Mutating a helical minibinder against a DUF6266 family protein

The starting design was a minibinder of 91 residues, modelled as three helices lying against a DUF6266 family protein from Sphingobacterium kitahiroshimense. The structures and changes in binding described here were all computed, and none was measured.

Target sequence: MGTILHGALGGFSGKAGSIIGSSWKSINYIKGLSKKRTKPASEEQLIQQARFYVIAKFIMPIAPFVELGFGLINSDTMTPTNVALKTNINTAVVGTYPNFTLDYSKILISKGSLQPGGTVGASASICILSVVWSPEAIEIQKGELDDAVHILLYVPGIEEFLTAPVPPTRGSGAVDIEYPEHFVNEKGHVWIFFADRKGKRVSKTTYLGELDLT

Starting binder sequence: MSAEEFLEKLMEAFSELKELIDGFGEEVVEYIKENGSITEEEMKKFMESMDEAFEEILEKYADSIYIAKLIRDQKNMFYPALMELFRRYRR

Computed backbone of the complex, before any changes:
């Protein structure tokens, strides 16, 4: 079964600590963060805020992907998430206020010069997303066979994200990712990018198209 | 406010949501791993604390219609995931 992305929950795999006395530290931490209210936005400001909202709604649940995919752009002034928002807002957000949407073919979840996947493809049938790429050395001038492969599925009709539970390696050339039955009869969008094993380089994002999930 | 000011405020909200969701998720996971399971009463206390935290963030950003909408979207994604975790480990 693929891992359904739920923002920071992303699939429970973190290291356990000791919880003694049922501590609720998150409540105390938040109470110190009060901020001043701002005055109402103008129409032009609301239009731009709606554009930011549409892309932020997509980016925020996949923060781990964009932290990796944009985390190697060395900027002291912007976080990887901020870079992802600014990169996508001017290219992937389409439409007119208040009905902005995303052009999924323009979405970037990574930016870098690492060797991409060559000839790539994706198909979906019987709750299996199958993704293929080219591991061959001729196309890996800057890549290695042990590079990690990062695959994202997004299902707009139910607003859910899916990825492989363990990133495959470039050398494997393919992966099958099981999706749950409630994805069946939905449309899905698929992206792929590569990262070296030490997380120092990533490839550009490749969009694999829209699939009917059967 | 300007687009630059809005983006700054949006990034603050992202940071606060991430800290809340990550911190709360980690606490629940750690609790379940230590105890092996979770009771309905314990689930209720976790949910009450989390509801309070989301209400405080929503109030802080209430004047920013799209930031408040984003916060509600994130809550709506997080709660089903948390309830599935509770279902798996309920005693």
């Amino acid at each position: 079964m693929g891992t359904i992305l739920h923002g920071a929950l992303g699939g429970f795999s973190g290291k356990a600590g000791s919880i003694i006395g049922s501590s609720w530290k998150s409540i105390n931490y938040i109470k110190g963060l009060s901020k001043k209210r701002t005055k109402p936005a103008s129409e032009e400001q609301l239009i731009q805020q709606a554009r930011f909202y549409v892309i932020a709604k997509f980016i925020m649940p996949i923060a781990p992907f964009v932290e990796l995919g944009f985390g190697l752009i060395n900027s002291d002034t912007m976080t990887p998430t901020n870079v992802a928002l600014k990169t996508n807002i001017n290219t992937a957000v389409v439409g007119t206020y208040p009905n902005f949407t995303l052009d999924y073919s323009k979405i970037l979840i990574s930016k870098g010069s690492l060797q991409p996947g060559g000839t790539v493809g994706a198909s979906a049938s019987i709750c299996i997303l199958s993704v293929v790429w080219s591991p061959e050395a001729i196309e890996i001038q800057k890549g290695e066979l042990d590079d990690a492969v990062h695959i994202l599925l997004y299902v707009p009709g139910i607003e859910e994200f899916l990825t492989a539970p363990v990133p495959p390696t470039r050398g494997s050339g393919a992966v099958d990712i099981e999706y749950p039955e409630h994805f069946v009869n939905e449309k899905g969008h698929v992206w792929i990018f590569f990262a070296d094993r030490k997380g120092k380089r990533v490839s550009k994002t490749t969009y694999l198209g829209e699939l009917d999930l059967t | 406010m300007s687009a630059e000011e809005f983006l700054e405020k949006l990034m603050e909200a992202f940071s606060e949501l991430k800290e809340l969701i990550d911190g709360f998720g980690e606490e629940v996971v750690e609790y379940i791993k230590e105890n092996g399971s979770i009771t309905e009463e314990e689930m209720k206390k976790f949910m009450e604390s989390m509801d309070e935290a989301f209400e405080e963030i929503l109030e802080k950003y209430a004047d920013s219609i799209y930031i408040a909408k984003l916060i509600r979207d994130q809550k709506n994604m997080f709660y089903p995931a948390l309830m599935e975790l509770f279902r798996r480990y309920r005693r």

The binder's first and third helices made most of the interface. From the first, F6, L7, L10, F14 and L17 covered a helical target surface that included F52, A56 and M60. From the third, Y66, L70 and D73 gathered around target Y53, with D73 also forming a salt bridge to target K57. The second helix and the later part of the first reached target loops, including the one bearing W24. This design was the initial baseline, and each round's mutations were made on the current baseline and judged against it.

Round 1 introduced E30V in the first helix and left predicted affinity essentially unchanged. The glutamate had only grazed target K15 and A16, whereas valine rested against A16. Elsewhere, binder Y31 and S49 lost contact with target I19 and W24, respectively, which may have offset that small nonpolar gain. The mutation was not kept.

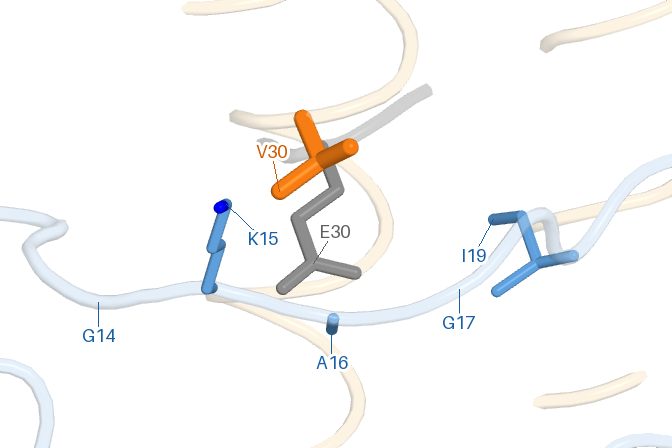
E30V beside target K15, A16 and I19, with the old side chain in gray, the new one in orange and target residues in blue. Only one of the repeated predictions is pictured each time, with dashes for its possible hydrogen bonds; some don't hold up in repeat predictions, and the text doesn't count them.

In round 2, F46Y in the second helix performed much like the baseline in silico and was dropped. Phenylalanine had lain against target W24, but the more polar tyrosine merely brushed target I19, and several first-helix contacts also disappeared. The original aromatic pairing therefore seemed dispensable.

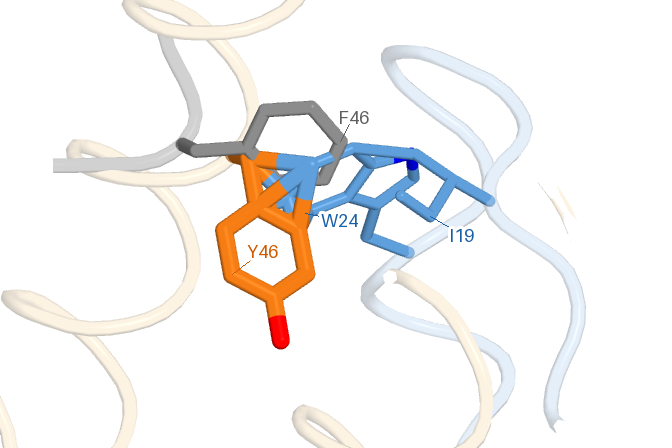
F46Y with target I19 and W24.

Round 3 combined L17F/E56D/L70P and gave a far poorer predicted binder, which was rejected. Binder L17 had touched target M60, E56 had touched target K31, and L70 had sat among target Y53, A56, K57 and M60. The variant could not be placed reliably on the target. Proline lacks the backbone amide hydrogen a helix relies on, making L70P a plausible cause, although the three effects were not separated.

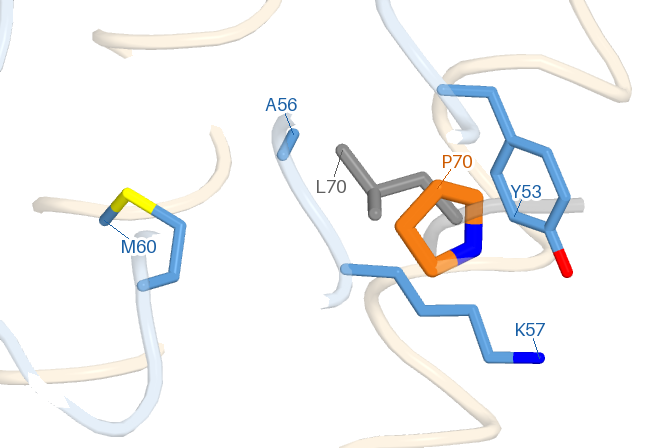
L70P with target Y53, A56, K57 and M60.

With E19M/E27M/S49L in round 4, predicted affinity held level and the baseline stood. Position 19 lost its contact with target Y29, position 27 moved from target W24 to I20, and leucine at 49 met W24 as serine had. Binder F24 and F46 also parted from W24, so the added hydrophobic side chains appeared to rearrange contacts without net benefit.

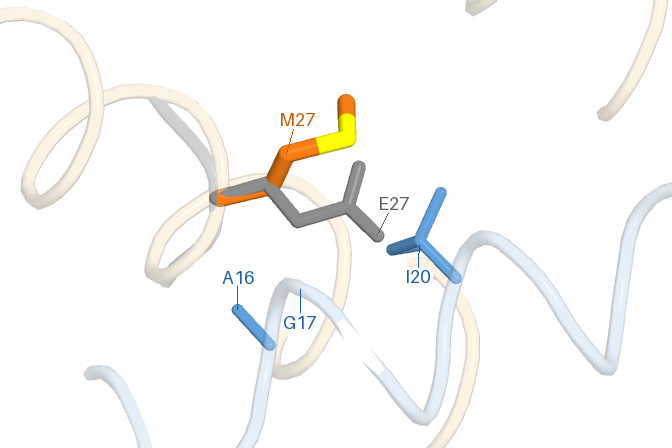
E27M near target A16, G17 and I20, with the old binder superposed on the new pose.

Round 5 placed P80R in the third helix, and predicted affinity rose. Proline had made no lasting target contact, whereas arginine formed a hydrogen bond to the backbone of E159 in a target strand. The binder also shifted, bringing its A53 against target W24. The gain could reflect the new bond, a more regular helix without proline, or positive charge near acidic target E159 and E160. This variant became the baseline.

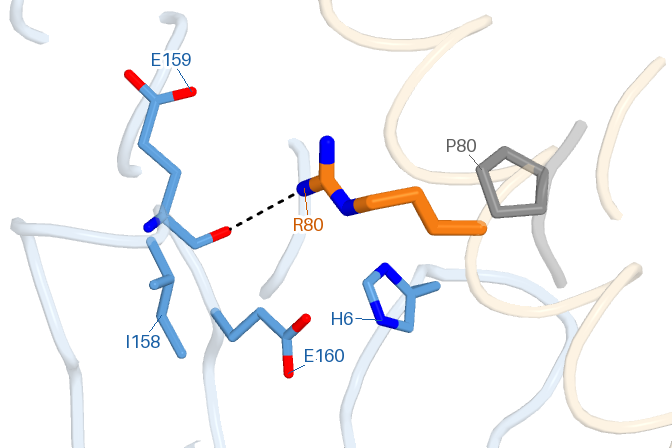
P80R with target H6, I158, E159 and E160.

M11L, in round 6, made no appreciable difference to predicted binding and was not retained. Methionine in the first helix had spanned target T81 and N82, while the shorter, branched leucine reached only N82. New packing elsewhere, including binder L82 against target L9, may have compensated.

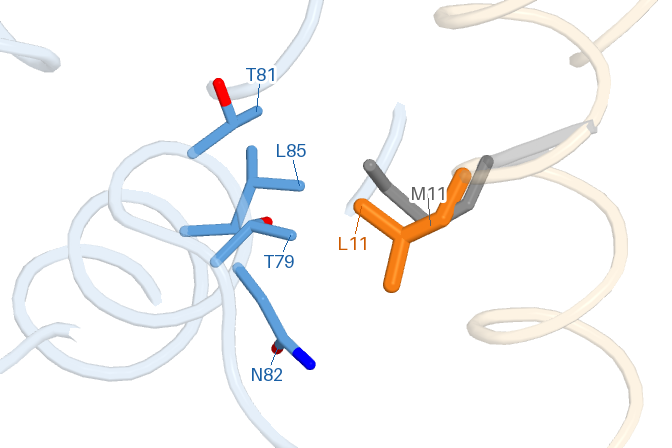
M11L with target T79, T81, N82 and L85.

Round 7 tested K9R/M11L/V29I, which matched the baseline in silico without replacing it. Arginine at 9 skimmed target K36 just as lysine had, and leucine at 11 again gave up target T81. Isoleucine at 29 kept valine's contact with target F12 and added L9, suggesting room for a slightly larger hydrophobic group.

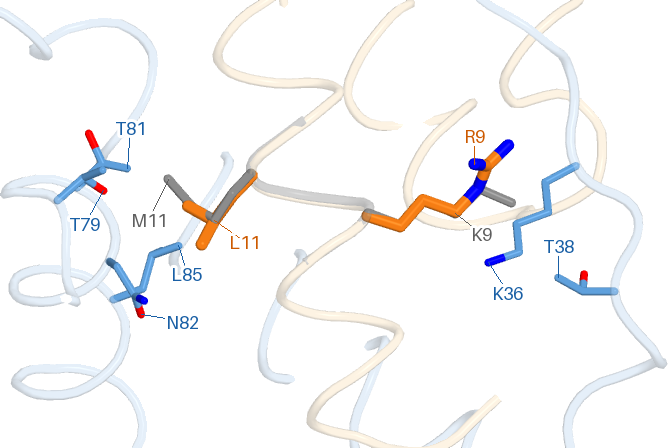
M11L and K9R with target K36, T38, T81 and N82.

In round 8, D63E in the loop before the third helix yielded a comparable predicted binder and was set aside. Aspartate had scarcely reached target residues 36 to 38. The longer glutamate lay against target R37 and hydrogen-bonded to the backbone of T38, but such polar contacts may do little more than replace interactions with water.

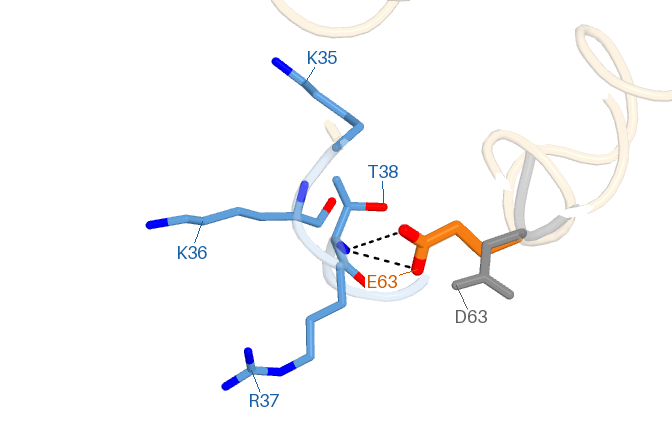
D63E with target K35, K36, R37 and T38.

E42R/A53Q/I65V followed in round 9, and predicted affinity stayed about the same. Position 42 made no persistent contact with either charge, glutamine at 53 lost alanine's contact with target W24, and valine at 65 lost a marginal approach to target L46. The binder shifted, but these sites seemed to contribute little, and none of the mutations was kept.

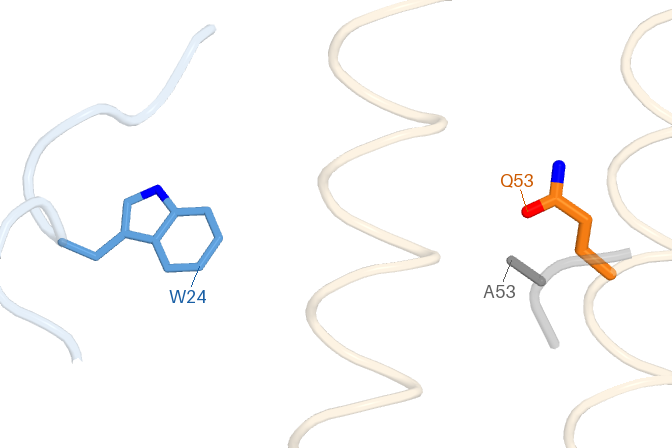
A53Q with target W24.

Round 10 introduced I57Y/L70Q/Y89I, and predicted affinity fell steeply. No dependable bound arrangement emerged, and the variant was discarded. Of the original residues, only L70 had consistently touched the target. A polar glutamine would plausibly fit poorly between target Y53 and A56, although the other two mutations might have disturbed the binder's own fold.

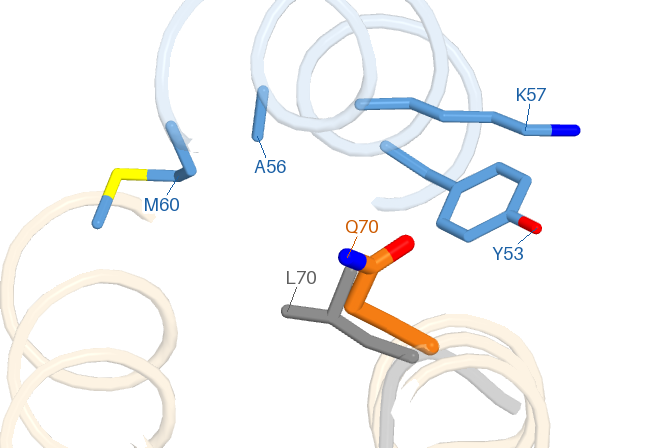
L70Q with target Y53, A56, K57 and M60.

In round 11, E27S/E30D/D73S neither outperformed nor underperformed the baseline in silico and was not adopted. Position 27 exchanged target G17 for W24, while position 30 stayed on target A16. Serine at 73 still touched target K57 but lost the salt bridge and the hydrogen bond to Y53. Either those bonds mattered little, or gains such as a hydrogen bond from binder D22 to the target A8 backbone balanced them.

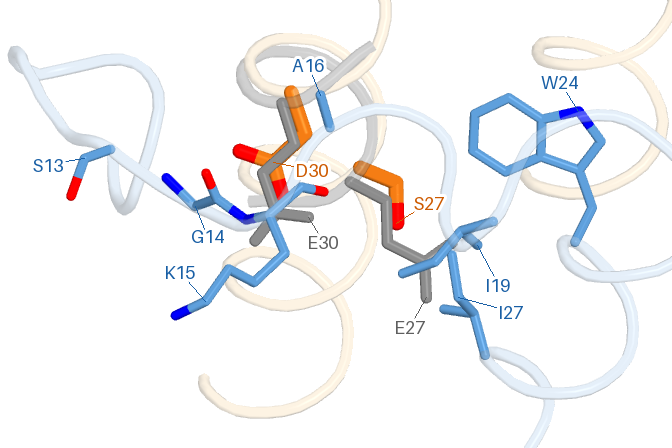
E27S and E30D with target K15, A16, I19 and W24.

A53K, in round 12, produced no real change in predicted affinity, so alanine stayed. Lysine gave up the second-helix contact with target W24 as the binder shifted. This echoed the glutamine variant and suggested that the alanine contact was incidental.

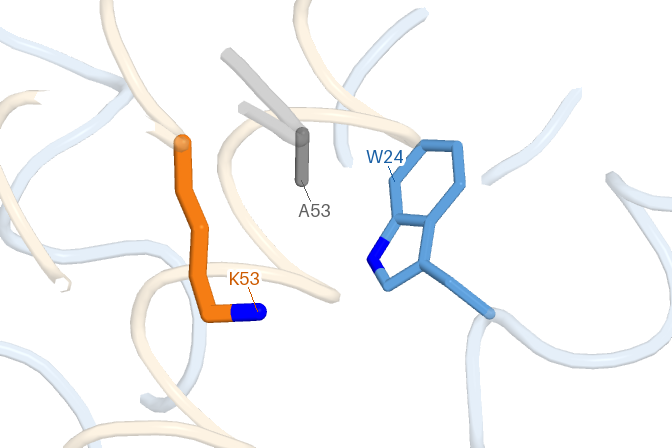
A53K with target W24.

Round 13 tried E26Q, an equivalent predicted binder that was not carried forward. Glutamate in the first helix had lain at the fringe of target G14 and K15, and glutamine made no stable contact. The negative charge there appeared unimportant.

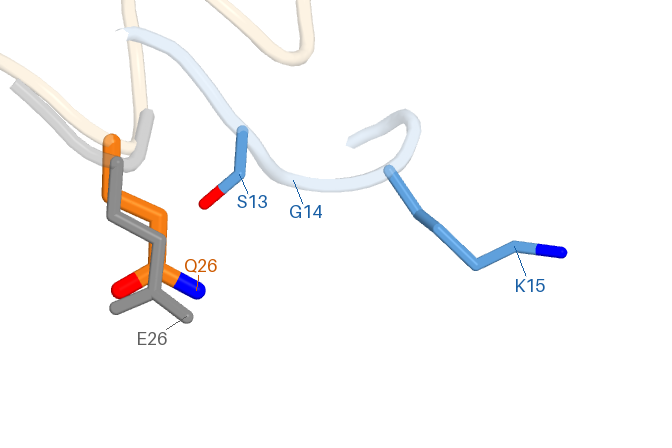
E26Q with target S13, G14 and K15.

With E34W in round 14, predicted binding was again similar, and the baseline was retained. Glutamate had not engaged the target, whereas tryptophan settled against target A16 and G17. These small residues may have offered too shallow a surface to bury a large ring usefully.

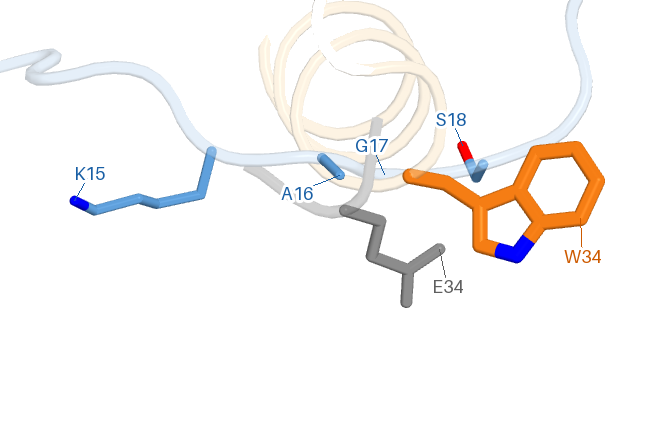
E34W with target K15, A16, G17 and S18.

Round 15 combined K18R/E26Q/E84R, which outperformed the baseline in silico and replaced it. Lysine at 18 had hardly reached target E67, but arginine formed a salt bridge with it and leaned on target A63. Position 84, previously unengaged, gained a salt bridge to target E160 and contact with H182, while binder R80 hydrogen-bonded to the target I158 backbone. Glutamine at 26 only grazed target A8. Since E26Q alone had been neutral, the arginines facing acidic residues were the likelier source of the gain, though neither was tested alone.

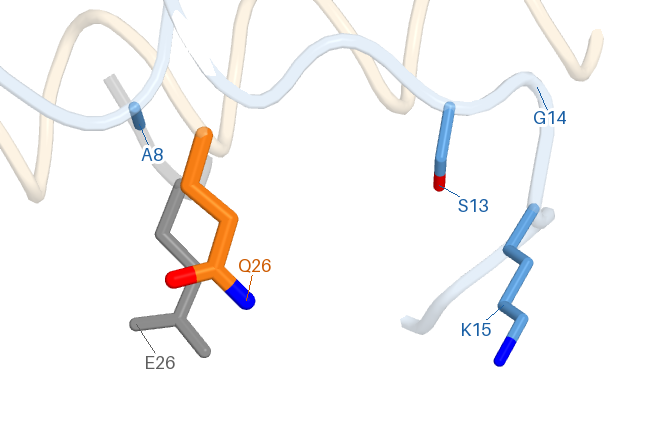
E26Q with target A8, S13, G14 and K15.

In round 16, E16D left predicted affinity about where it was and was not kept. Neither acid made sustained contact with the target from this first-helix position, which was consistent with the result.

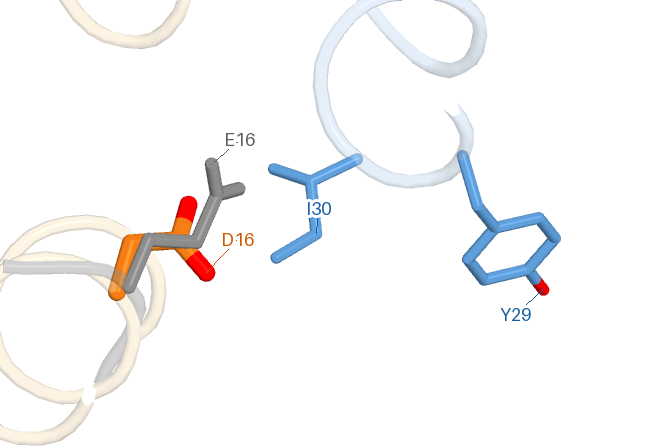
E16D with target Y29 and I30.

The best design overall was thus that of round 15, carrying K18R/E26Q/P80R/E84R. It was a far better predicted binder than the starting design, and its interface was modelled with confidence.

Final binder sequence: MSAEEFLEKLMEAFSELRELIDGFGQEVVEYIKENGSITEEEMKKFMESMDEAFEEILEKYADSIYIAKLIRDQKNMFYRALMRLFRRYRR

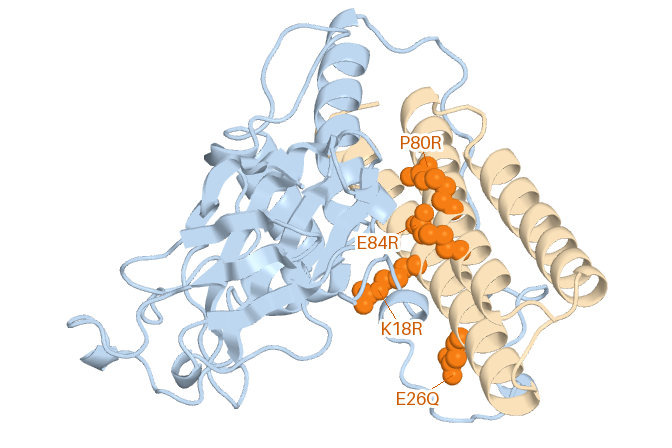
The final complex, with the target in pale blue, the binder in pale orange and the side chains of K18R/E26Q/P80R/E84R as orange spheres.

For this target, the predictions favored a hydrophobic center bordered by positive charge. Binder F6, L7, L10, F14, L17, Y66 and L70 supplied aliphatic and aromatic side chains to the target's F52, Y53, A56 and M60 surface, although most were never varied. Arginine was favored over proline at binder position 80, beside the target backbone at I158 and E159. It was probably also helpful at 18 and 84, opposite target E67 and E160. Binder positions 11, 46, 53 and 73 tolerated the replacements tried, and extra hydrophobic contact around target A16 brought no predicted benefit. The predictions argued for keeping leucine at 70 and avoiding proline or a polar residue there, with the reservation that both large losses involved other mutations too.